Mutations in an antibody Fv designed against a DUF2283 protein

The target is a bacterial DUF2283 domain-containing protein, or possibly one domain of it. The site spans several strands and adjoining loops, where hydrophobic side chains lie among acidic ones.

Target sequence: MKVHYDEEIDALYLKLGDLEPDGVIEIEEGVNIDTTNDGKLTGIEILNASKKIDINTILSYTIELDQGILKNKIA

Starting Fv: VH: QVQLVQSGAEVKKPGASVKVSCKASGYTFTDFYMNWMRQAPGQGLEWMGWIRPSDGETKYADKFQGRVTFTLDTSISTAYMELSRLRSDDTAVYYCARNGEYNYVLRYWGQGTLVTVSS VL: DVVMTQSPLSLPVTLGQPASISCRSSQSHLNNNFTIFPHWYLQKPGQSPQLLIYKNSALISGVPDRFSGSGSGTDFTLKISRVEAEDVGVYYCMQAFQRPYTFGQGTKLEIK

Co-folded model of the target and the binder:
């Protein structure tokens, strides 16, 4: 997962894989989900992000994985 | 600071070709698509296509397929648009523009290059 | 191709009064639940187009808050709450989701 914050637009993008989206679903004002036609999520975009989330959360994050997830998803 | 600087205005006769340059600065040239648009006098904007600098892949809008060629010189961070078999209705201002990081919005634009096709 | 249709094409406005520009996208081959949010550009006289509003919602840094976007589905509106002299130019809505990328015809805003 890649995370990108554009300061000029105040938009946060979370890239959820390599698939190109087929469309966009707005779930709340300024909270958009990029999807494929078969419903696979490809990205999440948060507009006006500094007003919606703690900007310090964007600056640092921790990935926490359950051991069961590691056993099932490592190829 | 992202900057796109285009070559100067050109006057051409019907049947000739024109090659417009777009020199990029302020970012890693190979990381972003370069798009080309045109705008005929008093008319709206028209997307001509893009080139991906990382591998040279191109996409041309159907209207221009067969007449337009996009090329690069990555050593000088410069993109080129060549339009052949010019007609009088190709008279327009031609623009280059770079997309955003994870979107295809045309974020940064060159200043435009007027190409005039007249007999 | 997704066709972007603007109205009006000519918009004379008295200084200090509100203005509205409509942008409608044609139905695409996408799922009816999908939205193609337009971007808005302003082309001031003698200049290249400049991005004004991203995805009908986010103002670019430096754009005054008297500009806003509204609407949903296929129908979107750019609003200016109070028109100022610096707002003169041609406004374009644009979609950059499906190739070819397409622009509306443009709306020329003038002070009358």
């Amino acid at each position: 997962m890649k995370v990108h914050y554009d300061e000029e637009i105040d938009a946060l993008y979370l890239k959820l894989g390599d698939l190109e989206p087929d469309g966009v679903i707005e779930i709340e004002e300024g909270v958009n989900i990029d999807t494929t036609n078969d419903g696979k999520l490809t990205g999440i975009e948060i507009l006006n992000a500094s007003k919606k989330i703690d900007i310090n959360t964007i600056l640092s994050y921790t990935i926490e994985l359950d051991q069961g997830i590691l056993k099932n998803k490592i190829a | 600071q992202v900057q796109l600087v285009q070559s100067g205005a050109e006057v051409k006769k019907p049947g000739a070709s024109v090659k417009v340059s777009c020199k990029a600065s302020g970012y890693t040239f190979t990381d972003f698509y370069m798009n080309w648009m045109r705008q005929a006098p008093g008319q709206g904007l028209e997307w001509m296509g893009w080139i991906r600098p990382s591998d040279g892949e191109t996409k041309y809008a159907d209207k221009f397929q067969g007449r337009v060629t996009f090329t690069l010189d990555t050593s000088i961070s410069t993109a080129y648009m060549e339009l052949s078999r010019l007609r009088s209705d190709d008279t327009a201002v031609y623009y280059c523009a770079r997309n955003g990081e994870y979107n295809y919005v045309l974020r940064y634009w060159g200043q435009g290059t007027l190409v005039t096709v007249s007999s | 191709d997704v066709v972007m249709t603007q109205s009006p094409l000519s918009l004379p406005v008295t200084l200090g009064q509100p203005a509205s520009i409509s942008c409608r996208s044609s139905q695409s081959h996408l799922n009816n639940n999908f939205t193609i949010f337009p971007h808005w550009y302003l082309q001031k006289p003698g200049q290249s187009p400049q991005l004004l509003i991203y995805k009908n919602s986010a103002l670019i840094s430096g754009v005054p808050d008297r500009f806003s976007g509204s609407g949903s589905g296929t129908d979107f509106t750019l609003k200016i709450s109070r028109v100022e002299a610096e707002d003169v130019g041609v406004y374009y809505c644009m979609q950059a989701f499906q190739r070819p990328y397409t622009f509306g015809q443009g709306t020329k805003l003038e002070i009358k």

All structures and outcomes are computed, and none has been tested by experiment. Binder residues carry H: for the heavy chain or L: for the light chain, and residues without a prefix belong to the target. Numbering is sequential along each chain and follows no antibody scheme. Each mutant is made from, and compared with, the baseline, meaning the best design so far.

The first mutant changes S to L at position L:57 in CDR-L2, where serine only grazes L47 and N48. Carrying this mutation, the modelled complex appears more stable than the starting one, and it becomes the baseline. Leucine rests against E29 and L47, probably covering surface that serine is too short to reach. Elsewhere, H:R107 gains contact with I9, and L:F37 with N32.

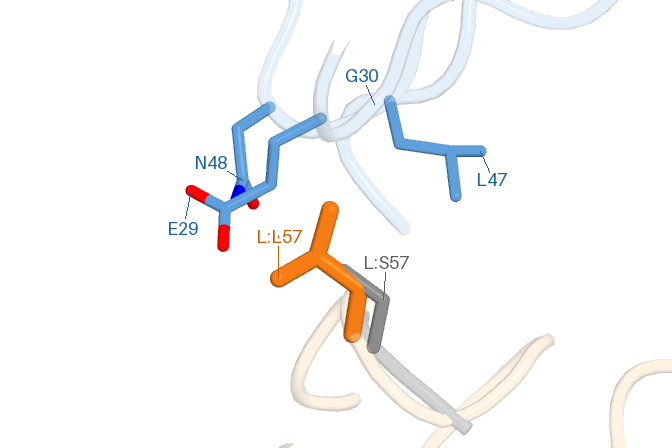
S to L at position L:57, with the old side chain gray, the new one orange, and target residues E29, G30, L47 and N48 blue. In every panel, a dashed line is a polar contact in that particular model; a bond that most other predictions lack is treated as absent in the text.

Next comes Y to G at position L:54, a framework site where tyrosine lies against I9, E45 and L47 and hydrogen-bonds to E45. Against the target, this mutant is predicted to perform far worse than the baseline, and it is dropped. No reliable binding arrangement emerges. Glycine offers neither a ring for the hydrophobic residues nor a hydroxyl for the acid, which likely explains the loss.

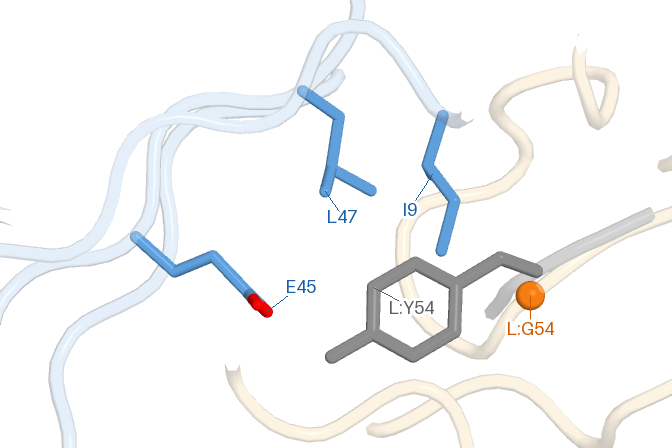
Y to G at position L:54, laid onto the earlier pose beside I9, E45 and L47.

The mutation P to V at position L:38 alters a CDR-L1 residue with no persistent target contact. It is expected to lower affinity and is not kept. Valine makes no steady contact either, but the binder shifts: L:I36 meets V24 and E26, while L:F34 leaves D22, G23 and I25. Proline may help hold the loop in shape.

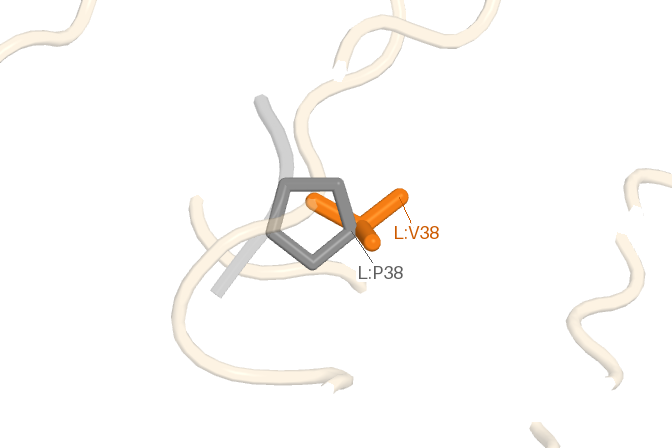
P to V at position L:38, with no target residue near enough to draw.

A double mutant combines F to H at position L:34 in CDR-L1 with P to S at position L:100 in CDR-L3. The phenylalanine touches D22, G23, I25 and T35, while the proline has no regular target partner. With both mutations, the computed complex appears about as stable as the baseline, which stays. Histidine contacts V24 and I25 and hydrogen-bonds to T35, and serine remains unengaged. L:R99 gains a salt bridge to E20, but L:F37 loses N32 and L:F97 loses D22 and G23, so gains and losses may cancel.

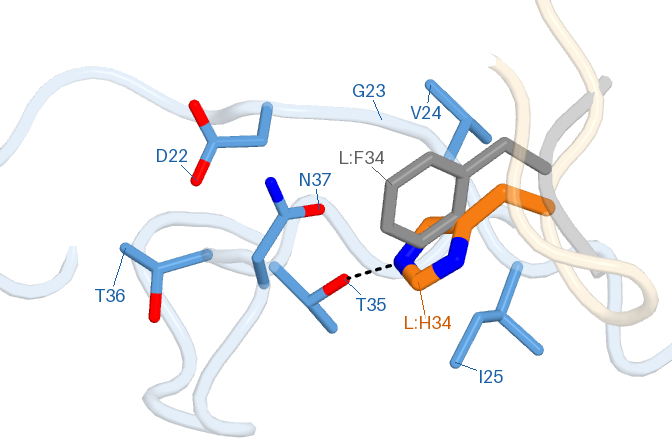
F to H at position L:34, near D22 to I25 and T35 to N37.

Another pair is N to T at position L:33 in CDR-L1 and L to W at position L:59 in CDR-L2. The asparagine brushes V24 and I25, and the leucine lightly touches E8 and I9. This mutant performs far worse than the baseline in the prediction and is discarded. It cannot be placed confidently on the target. The bulky tryptophan or the branched threonine might disturb its loop, but their effects cannot be separated.

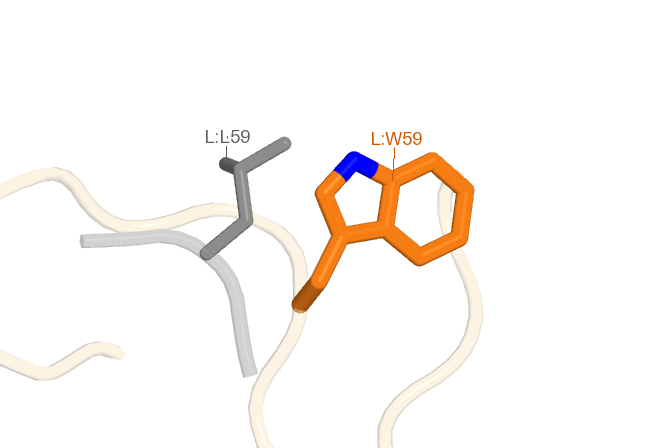
L to W at position L:59, with no target residue within drawing range.

The mutation L to Y at position L:57 replaces the leucine lying against E29 and L47. It is expected to leave affinity about intact, and leucine is retained. Tyrosine keeps the E29 contact and adds a backbone hydrogen bond with N48, while L:A58 takes up L47. Either larger residue seems able to serve this edge of the site.

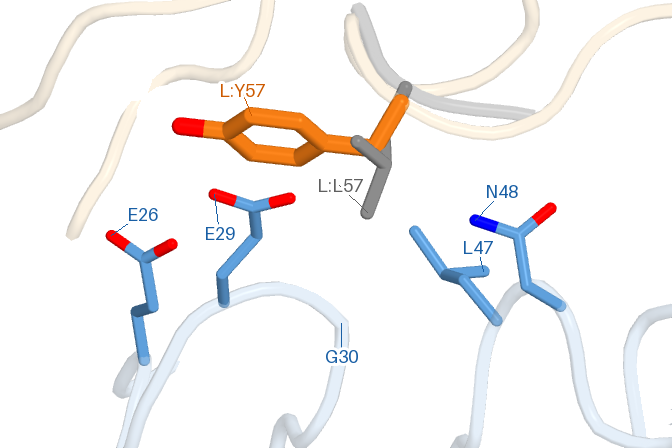
L to Y at position L:57, near E26, E29, G30, L47 and N48.

Two neighbors then change together, Y to K at position L:54 and K to T at position L:55. The tyrosine covers I9, E45 and L47, and the CDR-L2 lysine forms a salt bridge with E45. Carrying both mutations, the modelled complex appears far less stable, so neither is kept. No dependable pose is found. A lysine moved one place along apparently cannot replace the ring and the original salt bridge.

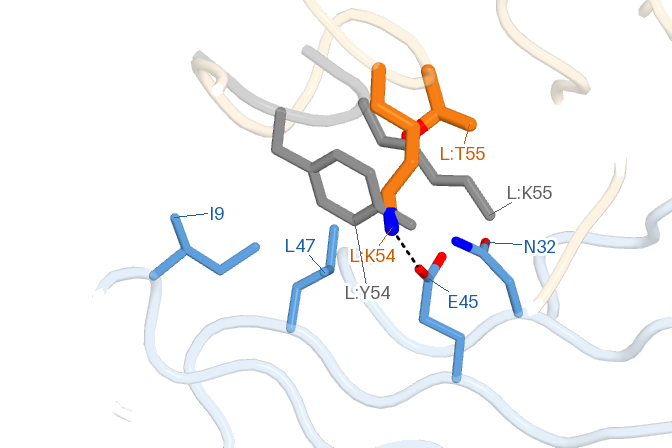
Y to K at position L:54 and K to T at position L:55, near I9, N32, E45 and L47.

The next mutant has D to N at position H:31 in CDR-H1 and F to Y at position L:97 in CDR-L3. The aspartate has no lasting target contact, whereas the phenylalanine touches D22, G23 and V24. The mutant is predicted to perform on par with the baseline and is set aside. Asparagine stays unengaged, tyrosine touches only V24, and L:F37 loses N32, suggesting that the lost contacts contribute little.

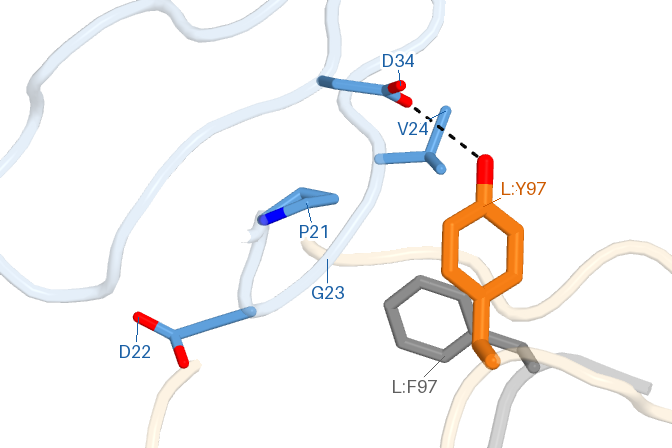
F to Y at position L:97, near P21 to V24 and D34.

The mutations H to R at position L:29 in CDR-L1 and A to D at position L:96 in CDR-L3 both replace residues without steady target contacts. Together they are expected to raise affinity, and both enter the baseline. Neither new residue engages the target consistently, but L:T35 gains a hydrogen bond to the E26 backbone, while L:F97 loses D22 and V24. An indirect adjustment of the loops is plausible, though neither mutation can be credited alone.

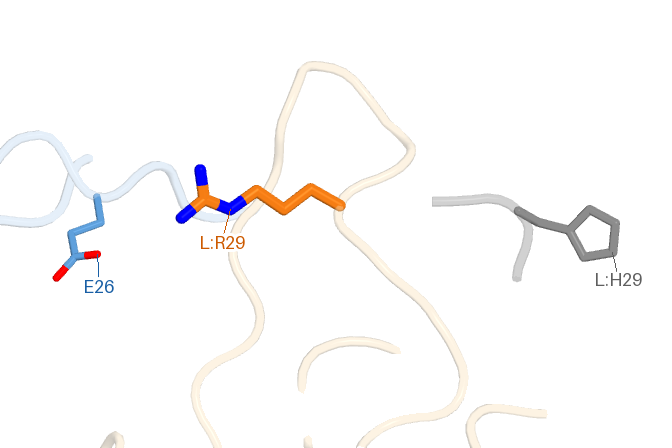
H to R at position L:29 near E26, with the old binder laid onto the new pose.

Two tyrosines change next, Y to F at position H:102 in CDR-H3 and Y to L at position L:54. The first lies against target residues H4, Y13 and K15, and the second against I9, E45 and L47. With this pair, the predicted complex appears far less stable, and the baseline stands. The binder has no trustworthy placement. The loss fits the other replacements of L:Y54, so the importance of the H:Y102 hydroxyl remains unknown.

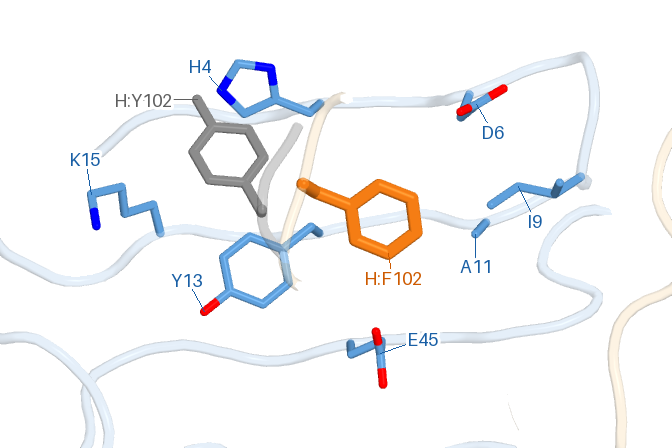
Y to F at position H:102, near target residues including H4, Y13 and K15.

The mutation F to H at position L:34 is now made alone, replacing a ring that touches D22, G23 and I25. Against the target, this mutant is computed to perform worse than the baseline, and it is not adopted. Histidine contacts G23, V24 and I25 and hydrogen-bonds to target T35, but the bond from L:T35 to the E26 backbone disappears. That exchange may be unfavorable.

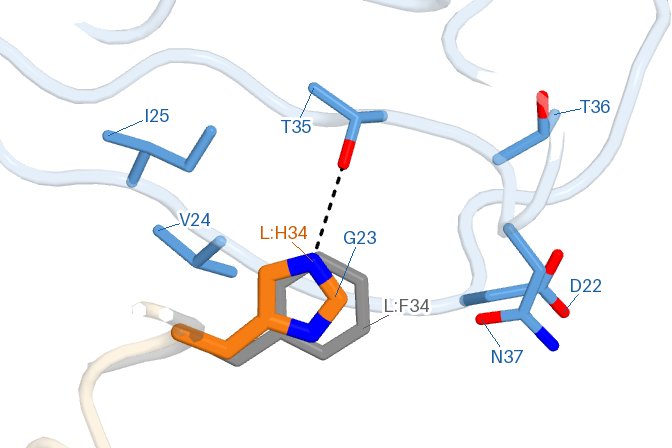
F to H at position L:34, with D22 to I25 and T35 to N37 drawn.

The mutation N to G at position L:33 removes a side chain that only skims V24 and I25. It is expected to leave affinity essentially unchanged, and asparagine stays. Glycine makes no steady contact, and L:F97 regains V24. The asparagine side chain therefore seems dispensable.

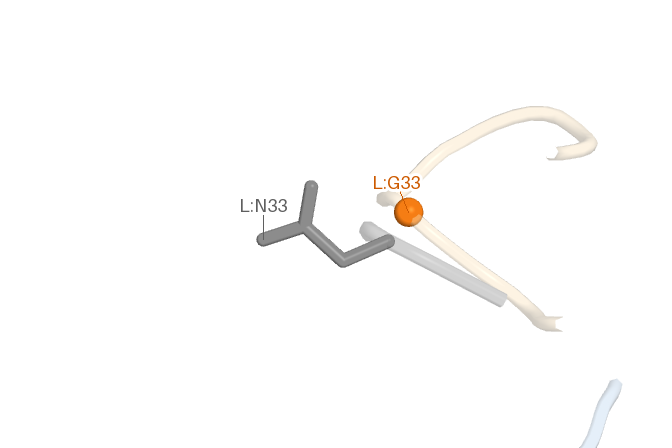
N to G at position L:33, with no target residue close enough to show.

Also in CDR-L1, F to I at position L:37 replaces a ring touching V24, E26 and N32. Carrying isoleucine, the modelled complex appears about as stable as the baseline, which is retained. Isoleucine reaches only E26, but L:F97 picks up V24, perhaps compensating.

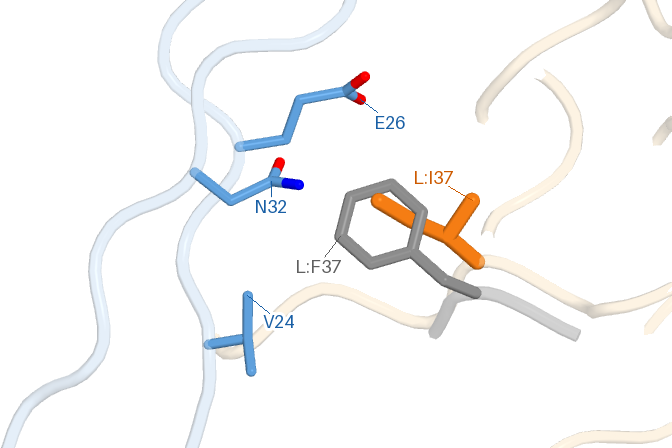
F to I at position L:37, near V24, E26 and N32.

The single mutation Y to K at position L:54 replaces the ring spanning I9, E45 and L47 and leaves L:K55 in place. The mutant is predicted to perform far worse than the baseline and is rejected. No convincing pose results. Although lysine could pair with E45, a flexible charged chain seems a poor substitute for tyrosine on this partly hydrophobic patch.

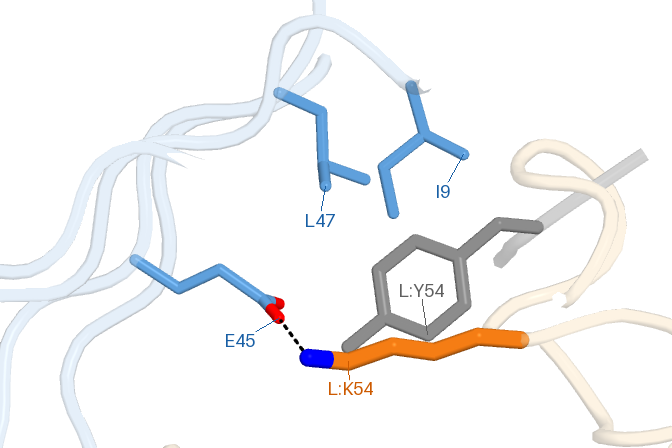
Y to K at position L:54, near I9, E45 and L47.

The pair F to H at position L:34 and P to S at position L:100 returns, now on the baseline containing L:R29 and L:D96. Here phenylalanine touches D22, G23 and I25, and proline has no consistent target contact. The pair is expected to raise affinity and is kept. Histidine contacts D22 through I25 and hydrogen-bonds to T35, while serine stays unengaged. New hydrogen bonds join H:Y33 to E20 and L:Q98 to the D22 backbone, although H:R107 loses I9. Since histidine alone fares worse on this baseline, serine makes the difference in its presence, perhaps by letting CDR-L3 rearrange. The pair's earlier neutral result suggests that it also depends on L:R29, L:D96 or both.

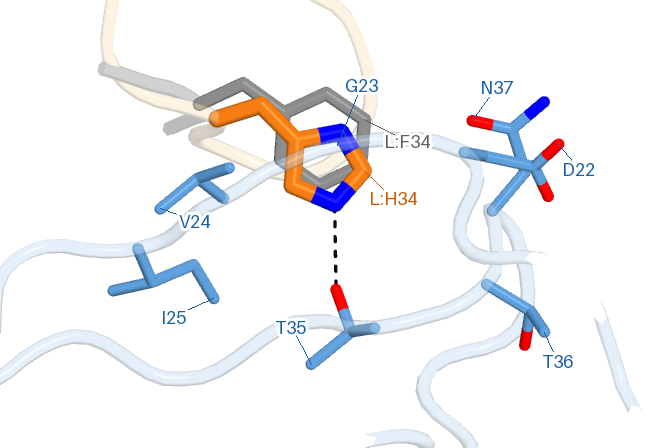
F to H at position L:34, beside D22 to I25 and T35 to N37.

This mutant is the best design overall, with a confidently modelled interface and a far better predicted outcome than the start. Its new residues are L:R29, L:H34, L:L57, L:D96 and L:S100.

Final Fv: VH: QVQLVQSGAEVKKPGASVKVSCKASGYTFTDFYMNWMRQAPGQGLEWMGWIRPSDGETKYADKFQGRVTFTLDTSISTAYMELSRLRSDDTAVYYCARNGEYNYVLRYWGQGTLVTVSS VL: DVVMTQSPLSLPVTLGQPASISCRSSQSRLNNNHTIFPHWYLQKPGQSPQLLIYKNLALISGVPDRFSGSGSGTDFTLKISRVEAEDVGVYYCMQDFQRSYTFGQGTKLEIK

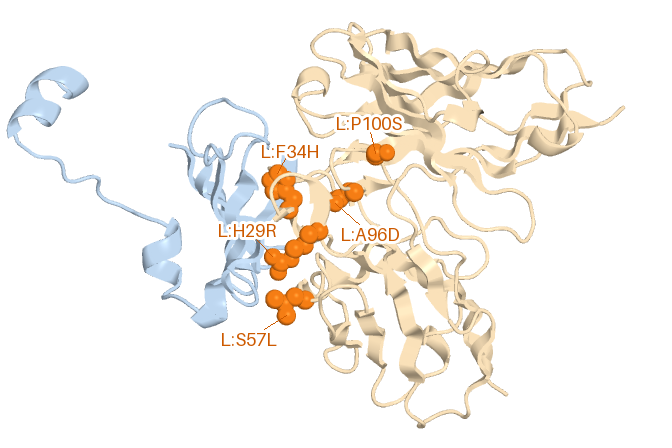
The final complex, with the target pale blue, the binder pale orange, and side chains that differ from the start as orange spheres.

The predictions favor tyrosine at L:54, covering I9 and L47 and hydrogen-bonding to E45, and a large side chain such as leucine or tyrosine at L:57. The favored model also has salt bridges from L:K55 to E45 and H:R107 to E8, H:Y102 against target H4, Y13 and K15, and L:T35 bonded to the V24 and E26 backbones, though none of these residues is tested alone. Histidine at L:34 is favored over phenylalanine only in the combination with L:S100, L:R29 and L:D96, so residues without direct contacts also matter. Glycine at L:33, isoleucine at L:37 and tyrosine at L:97 appear tolerated. The predictions disfavor replacing L:Y54, putting valine at L:38, and combining threonine at L:33 with tryptophan at L:59.